User: A helical glutamate, met by binder tyrosine, arginine and leucine side chains at once, marks this site on a TfoX/Sxy family protein from unclassified Devosia.

Target: MSMAMQELLDRLDAIIPPSLVYSRKKMFGGTALMVRGHMALWVGKEGNILVRVGKSGLETALQHEGTSLMEMTGRTMGGFVLVSGDVLEDEETLAFWLQTGLASVQILPPK

Starting nanobody: DVQLQASGGGSVQAGGSLRLSCVASQNINEGVLKGWYRQVPGSQRERVALIFFSYITYAGSVEGRFTISRDNAKNSIYLQMNNLKPEDSAVYYCRAPLFNAYWGQGTQVTVSS

Here is the predicted structure of the unmutated complex.
């Protein structure tokens, strides 16, 4: 696990309350935070994150600083936005994106 | 949009205290990032305090003097401001960044020396 990934996961753990039921899953060289069977967030080796925003939320999310689309296996990840590690150094920005991913999963049926 | 309305500002002498209130138009829970910001005319808005679940953070300039709190039954957050200094004079705003597209009206805090 890279130092950047470990530091970001530690920061997220400090924010996430013990009462939130979630799990970690290794995938695509990073770590996904799984809530009710859905990926809410994925933390990459470079200290960036992929955040579930839903297809309807994508246009709005891409207006934020440090965001872009991410491809996996040559395909764009629909309903997700990649957030640069640079902007995540700000604690409000990290909390905002964590909230966004959690909120996006909350409206999905459990798996 | 959720609307958040700040109130409780006023004038006070240095060393005094004020308590600001913020009421949301919809029921918001602990999982909604929200907090207090302030702006001195001619400057950018400054983050003062945030609350998200049990996670609370303060600007260094107010740490130890200001306390953010939440009352879920009243759909409100508060800012207790103690040992006020002239440099704390500003318009104070409350905001939930995920839900607020625009800054609302703030509440003026004026601290005289």
């Amino acid at each position: 696990m890279s130092m950047a990934m470990q530091e970001l996961l530690d920061r997220l753990d400090a924010i996430i309350p013990p009462s939130l039921v979630y799990s970690r899953k290794k995938m695509f060289g990073g770590t996904a935070l799984m809530v009710r069977g859905h990926m809410a967030l994925w933390v990459g080796k470079e200290g960036n994150i992929l955040v579930r925003v839903g297809k309807s939320g994508l246009e709005t999310a891409l207006q934020h600083e440090g965001t872009s689309l991410m491809e996996m296996t040559g395909r764009t990840m629909g309903g997700f936005v990649l957030v640069s590690g640079d902007v995540l150094e700000d604690e409000e920005t990290l909390a905002f994106w964590l909230q966004t991913g959690l909120a996006s999963v909350q409206i999905l049926p459990p798996k | 949009d959720v609307q958040l309305q700040a109130s409780g500002g006023g004038s006070v002498q240095a060393g005094g205290s004020l308590r600001l209130s913020c009421v949301a138009s919809q029921n918001i829970n602990e999982g909604v990032l929200k907090g207090w910001y302030r702006q001195v005319p001619g400057s950018q808005r400054e983050r003062v305090a945030l609350i998200f679940f049990s996670y609370i953070t303060y600007a260094g300039s107010v740490e130890g003097r200001f306390t953010i709190s939440r009352d879920n039954a009243k759909n409100s957050i508060y800012l207790q401001m103690n040992n006020l200094k002239p440099e704390d004079s500003a318009v104070y705003y409350c905001r939930a960044p995920l839900f607020n597209a625009y800054w609302g009206q703030g509440t003026q805090v004026t601290v005289s020396s």

How do they meet?

Reply: Target Glu92 hydrogen-bonds to framework Tyr37, pairs with framework Arg47 and touches CDR2 Leu50. Binder Leu33 and Phe52 lie along the same helix. Numbering is sequential along each chain, without an antibody scheme. All structures and binding effects here are computed, so experiments might show something different.

User: What do p.Leu33Pro in CDR1 and p.Pro97Leu in CDR3 do?

Reply: Predicted binding is far weaker, with no reliable pose. Binder Leu33 originally contacts target Ala95 and Phe96, and its backbone hydrogen-bonds to Gln99. Proline, lacking an amide hydrogen, may disrupt that bond. The starting design remains the template, our running best.

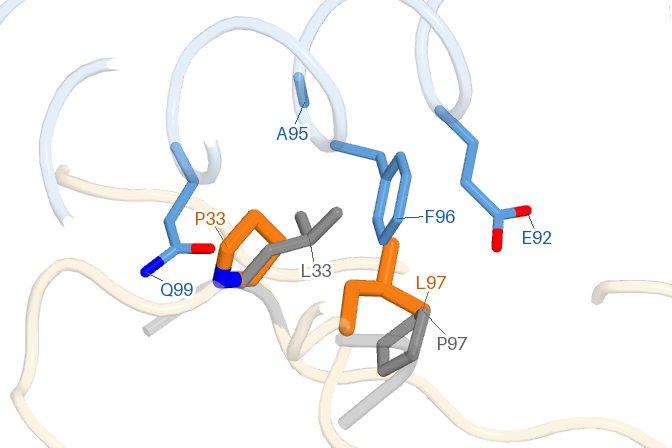
Replacements p.Leu33Pro and p.Pro97Leu (old side chains gray, new orange) beside target Glu92, Ala95, Phe96 and Gln99 (blue). In every panel, a dashed line is a polar contact in that particular model; the discussion ignores those that don't recur across predictions.

User: And p.Gly31Asn in CDR1, with p.Phe53Val and p.Tyr55Asn in CDR2?

Reply: Predicted affinity is far lower, and placement is uncertain. The template's two rings cover target Pro17 and Ile15, a nonpolar patch that smaller side chains may cover poorly.

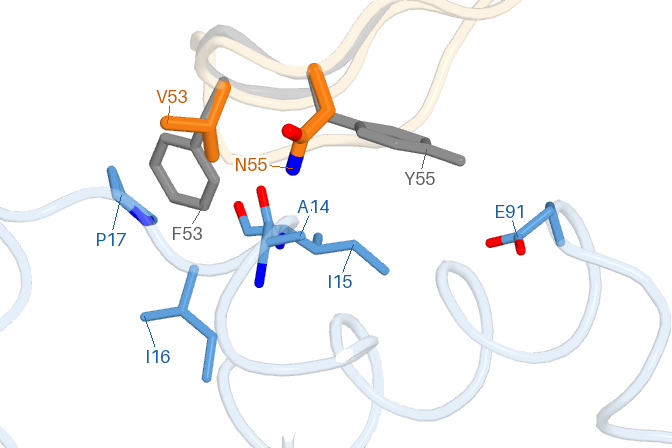
Replacements p.Tyr55Asn and p.Phe53Val, overlaid on the template's pose, near target Ile15 and Pro17.

User: What about p.Gly31Tyr with p.Pro97Lys?

Reply: This variant is predicted to bind more weakly. Both original residues only graze the target, and without a dependable new pose, contacts cannot explain the decline.

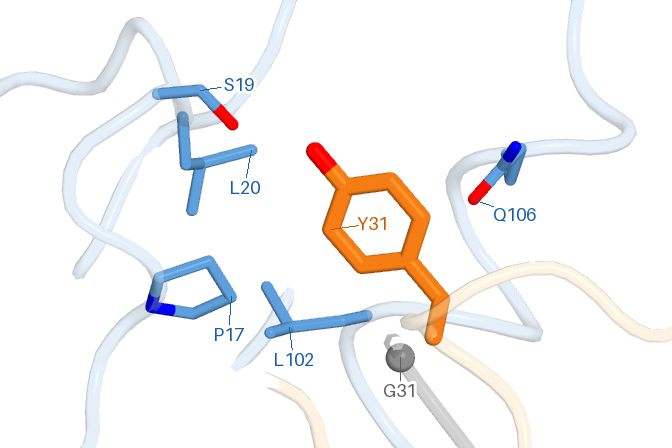
Replacement p.Gly31Tyr near target Pro17, Leu20 and Leu102.

User: How does the trial of p.Phe53Tyr and p.Pro97Leu go?

Reply: Predicted binding is stronger, making this the template. Binder Tyr53 keeps the contact with target Pro17, while Leu97 rests against target Glu92 and hydrogen-bonds through its backbone to Gln99. CDR3 seems to resettle: its Leu98 leaves target Phe96 and Gln99, and its Phe99 reaches target Thr60, Ala61 and His64. Neither replacement can take sole credit.

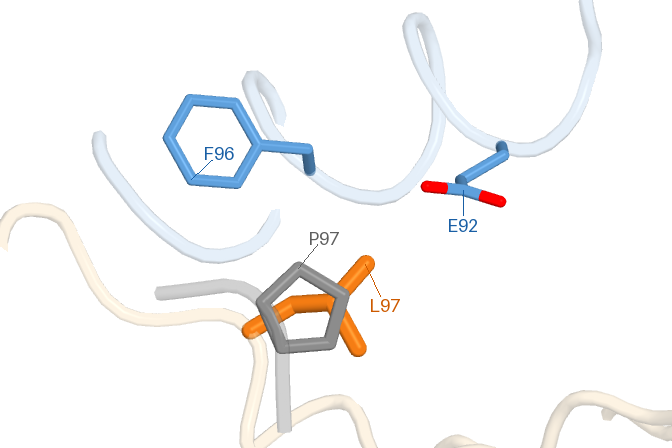
Replacement p.Pro97Leu beside target Glu92 and Phe96.

User: What follows from p.Leu33Val, plus p.Phe99Gly and p.Asn100Leu in CDR3?

Reply: Predicted affinity is far higher, and all three enter the template. Binder Val33 keeps the backbone bond to target Gln99. Gly99 gives up the ring's broad packing but gains a backbone hydrogen bond to target His64, while binder Leu100 settles against target Thr60. Shedding the ring may let the loop fit better, although the replacements are not separated.

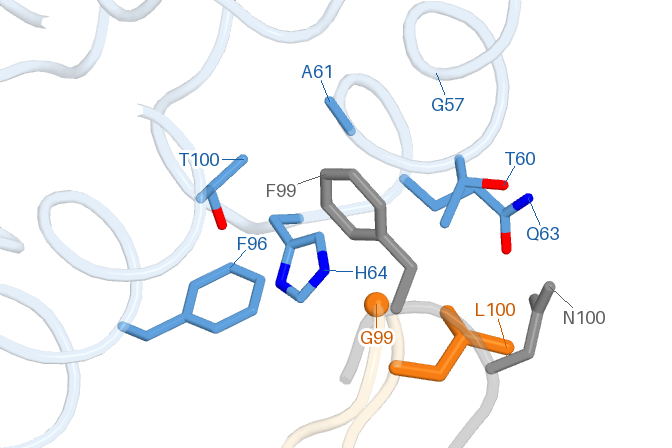
Replacements p.Phe99Gly and p.Asn100Leu near target Thr60, His64 and Phe96.

User: And p.Lys34Ser in CDR1 with p.Thr57Lys in CDR2?

Reply: The pair is predicted to bind more tightly and is carried forward. Binder position 34 has no persistent contact before or after. Lys57 brushes target Glu91, against which binder Tyr55 now packs. A positive charge near this acidic stretch may help, but the evidence is thin.

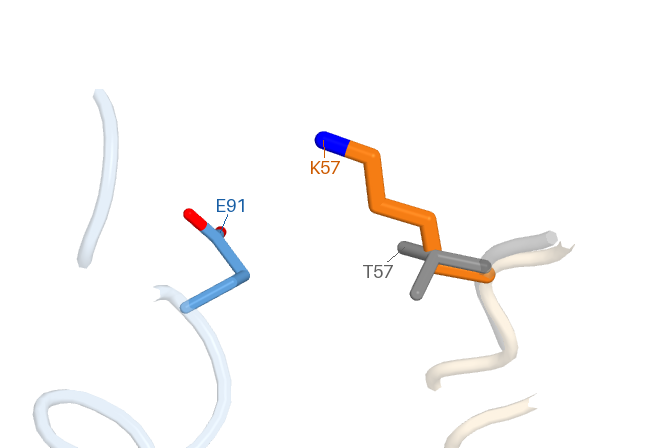
Replacement p.Thr57Lys beside target Glu91.

User: What about p.Ser54Thr in CDR2 with p.Leu100Ile?

Reply: Predicted affinity is essentially unchanged, so the template stays. Binder position 54 still skims target Pro18, Ile100 meets target Thr60 more lightly, and binder Tyr55 stops packing against target Glu91. Those small losses appear tolerable.

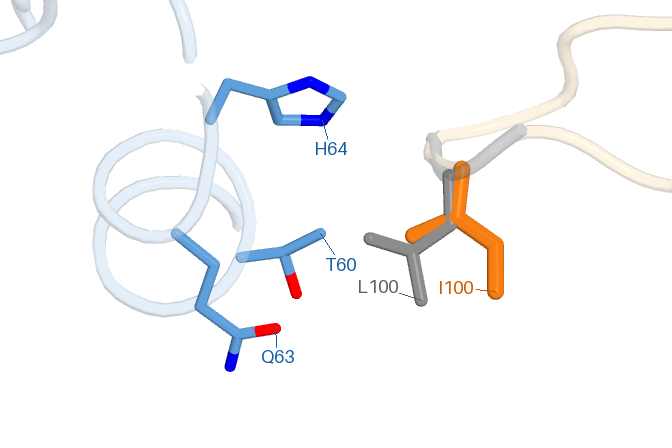
Replacement p.Leu100Ile near target Thr60, Gln63 and His64.

User: How do p.Gly31Phe and p.Phe52Tyr fare?

Reply: Predicted binding is much weaker, even though binder Phe31 reaches target Pro17. The ring at binder position 52 trades target Leu98 for Ala95. An added hydroxyl may suit that largely nonpolar spot poorly, or bulk at position 31 may disturb CDR1.

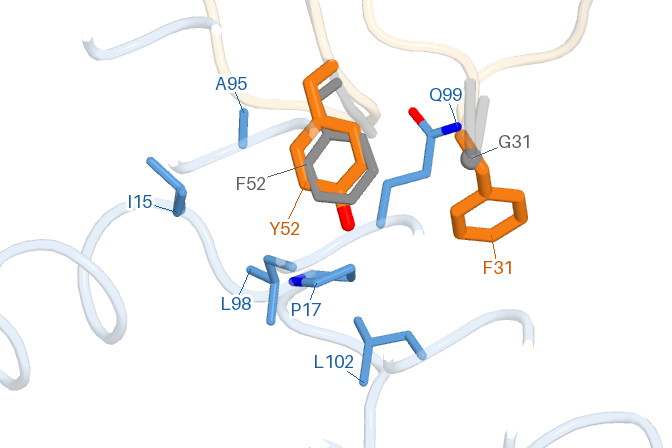
Replacements p.Phe52Tyr and p.Gly31Phe near target Ile15, Pro17, Ala95 and Leu98.

User: And p.Gly31Asn with p.Leu100Gly?

Reply: Predicted affinity is lower. Binder Asn31, like glycine, only grazes target Gln99. Gly100 loses the packing against target Thr60, and neighbouring Gly99 loses its bond to target His64, suggesting that a side chain at position 100 steadies CDR3.

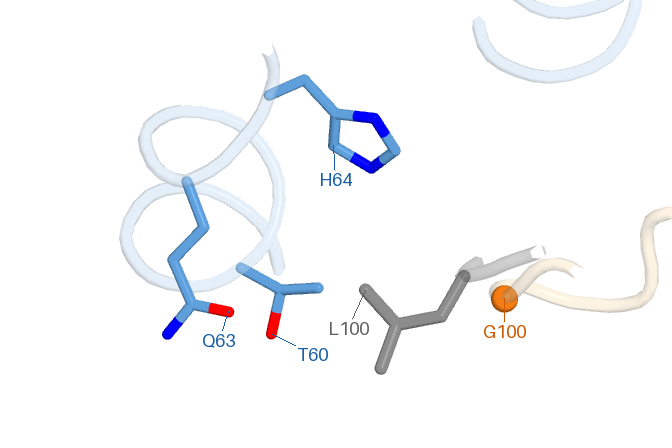
Replacement p.Leu100Gly near target Thr60, Gln63 and His64.

User: What happens with p.Val33Ala, p.Tyr55Trp and p.Gly99Phe?

Reply: This design is predicted to bind far more weakly. Binder Ala33 keeps its backbone bond but loses its packing. Trp55 lacks tyrosine's hydrogen bond to target Glu91 and its contact with Ala14. Binder Phe99 regains broad packing at the expense of the backbone bond to target His64, so a larger footprint need not help.

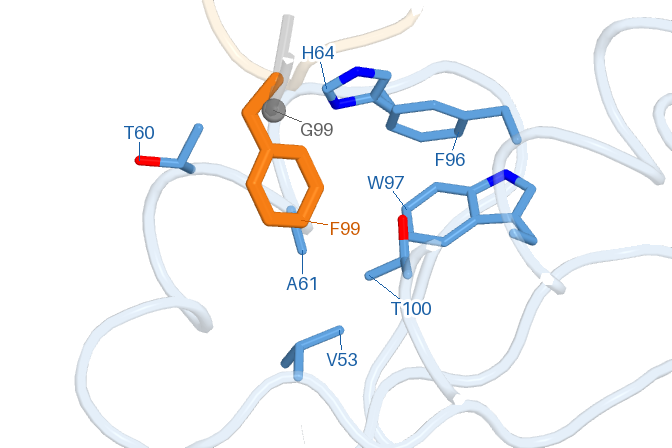
Replacement p.Gly99Phe among target Thr60, His64, Phe96 and Trp97.

User: What of p.Gly31Phe, p.Leu50Ile and p.Tyr53Asp?

Reply: Predicted affinity is much lower, with no trustworthy pose. In the template, Leu50 lies against target Glu91 and Glu92, and Tyr53 covers target Pro17. Aspartate replaces that ring with a charge, plausibly a poor match for proline, though any of the three could contribute.

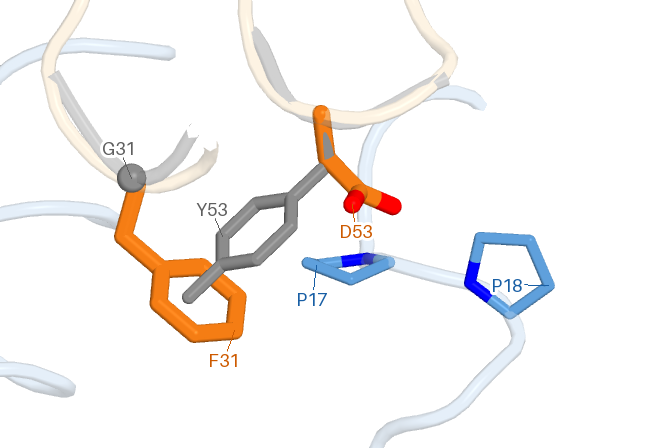
Replacements p.Gly31Phe and p.Tyr53Asp near target Pro17 and Pro18.

User: And the trial of p.Gly31Gln, p.Lys57His and p.Leu97Arg?

Reply: Predicted binding is far weaker. Binder Gln31 remains peripheral, and His57 packs against target Glu91. Arg97 gains a salt bridge to target Glu92 and a hydrogen bond to His64, but loses the backbone bond to Gln99. Binder Gly99 and Leu100 also release target His64 and Thr60, so arginine may pull CDR3 out of position.

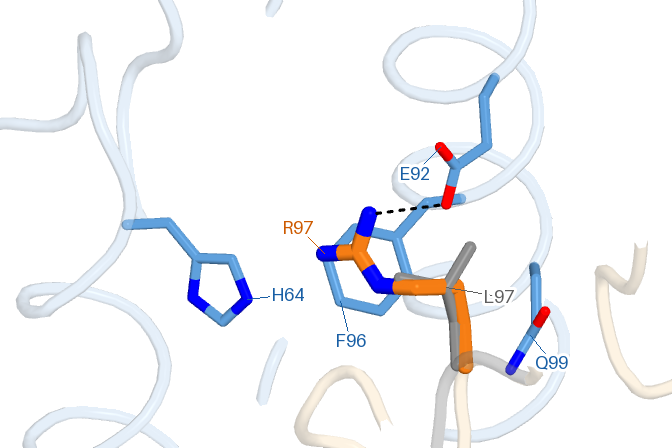
Replacement p.Leu97Arg among target His64, Glu92, Phe96 and Gln99.

User: What do p.Gly31Tyr and p.Leu50His give?

Reply: Much lower predicted affinity, and no reliable placement. Histidine may fit poorly where binder Leu50 lies along target Glu91 and Glu92, but its effect cannot be separated from the tyrosine's.

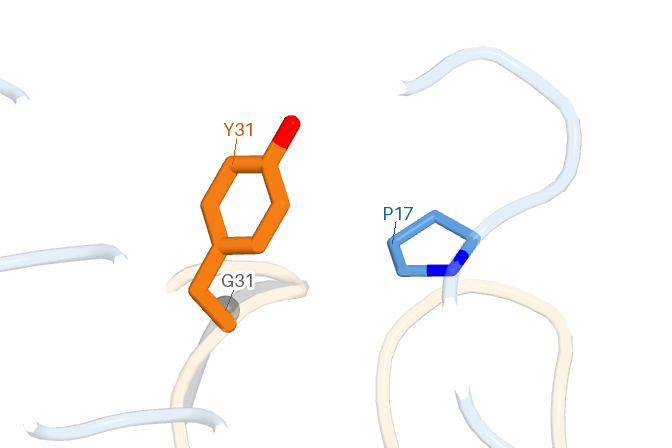
Replacement p.Gly31Tyr, overlaid on the template's pose, near target Pro17.

User: Suppose p.Gly31Tyr comes with p.Ser54Thr instead?

Reply: The variant is predicted to bind much more weakly. Both positions still make only glancing contact, but binder Phe52 loses target Ile15. Since Thr54 appears tolerated alongside Ile100, Tyr31 is the likelier cause, perhaps acting through loop shape.

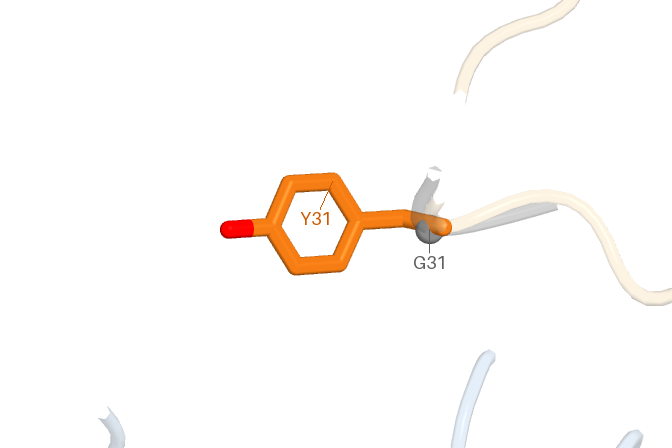
Replacement p.Gly31Tyr, with no target residue close enough to draw.

User: How about p.Tyr55Met with p.Leu97Gln?

Reply: Predicted affinity is far lower. Binder Met55 keeps target Ile15 and reaches Ala95, but loses Ala14 and Glu91. Binder Gln97 keeps its backbone bond yet leaves target Glu92, and Gly99 no longer bonds to target His64. Tyrosine's hydroxyl-bearing ring and leucine's nonpolar surface may both matter.

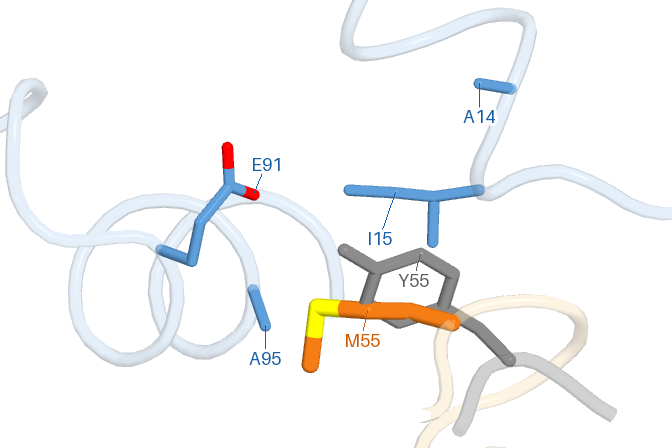
Replacement p.Tyr55Met near target Ala14, Ile15, Glu91 and Ala95.

User: And p.Val32Ile in CDR1, with p.Phe52Val and p.Leu97Tyr?

Reply: Predicted binding is much weaker, and the pose is unresolved. Valine probably cannot span target Ile15, Leu98 and Gln99 as binder Phe52 does, while tyrosine may crowd target Glu92 and Phe96. The template's Val32 hardly contacts the target.

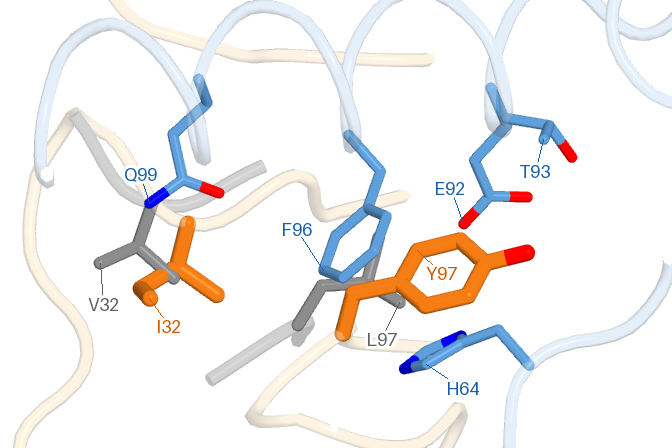
Replacements p.Leu97Tyr and p.Val32Ile near target Glu92, Phe96 and Gln99.

User: What comes of p.Arg95Asn in CDR3 with p.Leu100Ile?

Reply: Predicted affinity is far lower, without a dependable pose. Binder Arg95 forms a salt bridge with target Glu92 that short, neutral asparagine cannot reproduce. Because Ile100 seems tolerated alongside Thr54, losing arginine is the more probable cause.

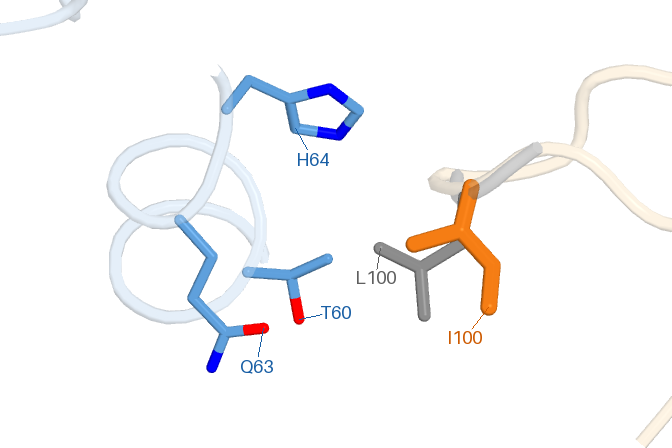
Replacement p.Leu100Ile beside target Thr60, Gln63 and His64.

User: And p.Gly31Ser with p.Ser54Tyr?

Reply: This pair is predicted to bind more weakly. Binder Ser31 still brushes target Gln99, while Tyr54 loses a faint contact with target Pro18. Such small differences leave the result unexplained.

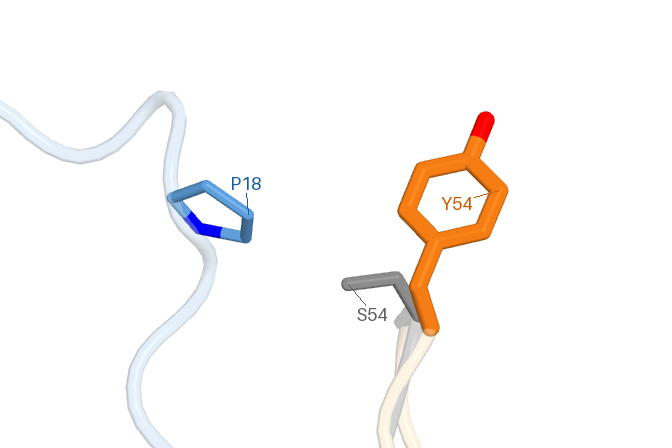
Replacement p.Ser54Tyr near target Pro18.

User: What about p.Val32Leu with p.Val33Trp?

Reply: Predicted binding is far weaker, with no settled pose. Binder Val33 sits against target Ala95 and Gln99, where tryptophan may be too large to let the backbone bond form. Binder Leu32 could also contribute.

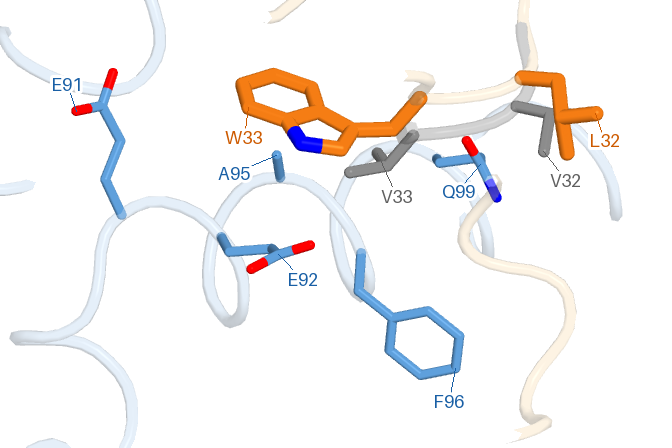
Replacements p.Val33Trp and p.Val32Leu near target Ala95, Phe96 and Gln99.

User: Which design is best overall?

Reply: It is this template: DVQLQASGGGSVQAGGSLRLSCVASQNINEGVVSGWYRQVPGSQRERVALIFYSYIKYAGSVEGRFTISRDNAKNSIYLQMNNLKPEDSAVYYCRALLGLAYWGQGTQVTVSS

It carries p.Leu33Val, p.Lys34Ser, p.Phe53Tyr, p.Thr57Lys, p.Pro97Leu, p.Phe99Gly and p.Asn100Leu. Its predicted affinity is far higher than the starting design's, and its interface is modelled with confidence.

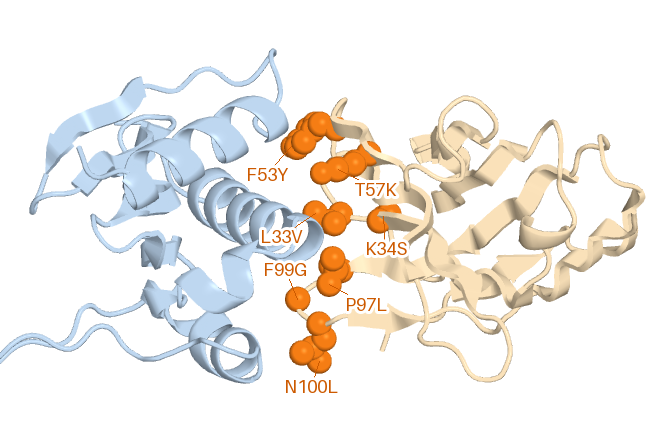
The final complex, with the target pale blue, the binder pale orange and changed side chains as orange spheres.

User: What does this target want from a binder?

Reply: The predictions favor charged and hydrogen-bonding partners for its acidic stretch: binder Arg95 and Tyr37 for target Glu92, Arg47 for target Asp90, and Tyr55 for target Glu91, with binder Leu50 alongside. They favor aromatic rings at binder positions 52, 53 and 55 over target Ala14, Ile15, Pro17 and Leu98. Aliphatic Val33 and Leu97 supply packing and backbone bonds to target Gln99, while binder Gly99 bonds to target His64 and Leu100 covers target Thr60.

Most of this evidence comes from combined replacements. Within that limit, the predictions favor keeping binder Gly31 and Arg95, and avoiding proline or great bulk at 33, polar side chains at 97, a ring at 99, and loss of the CDR2 aromatics.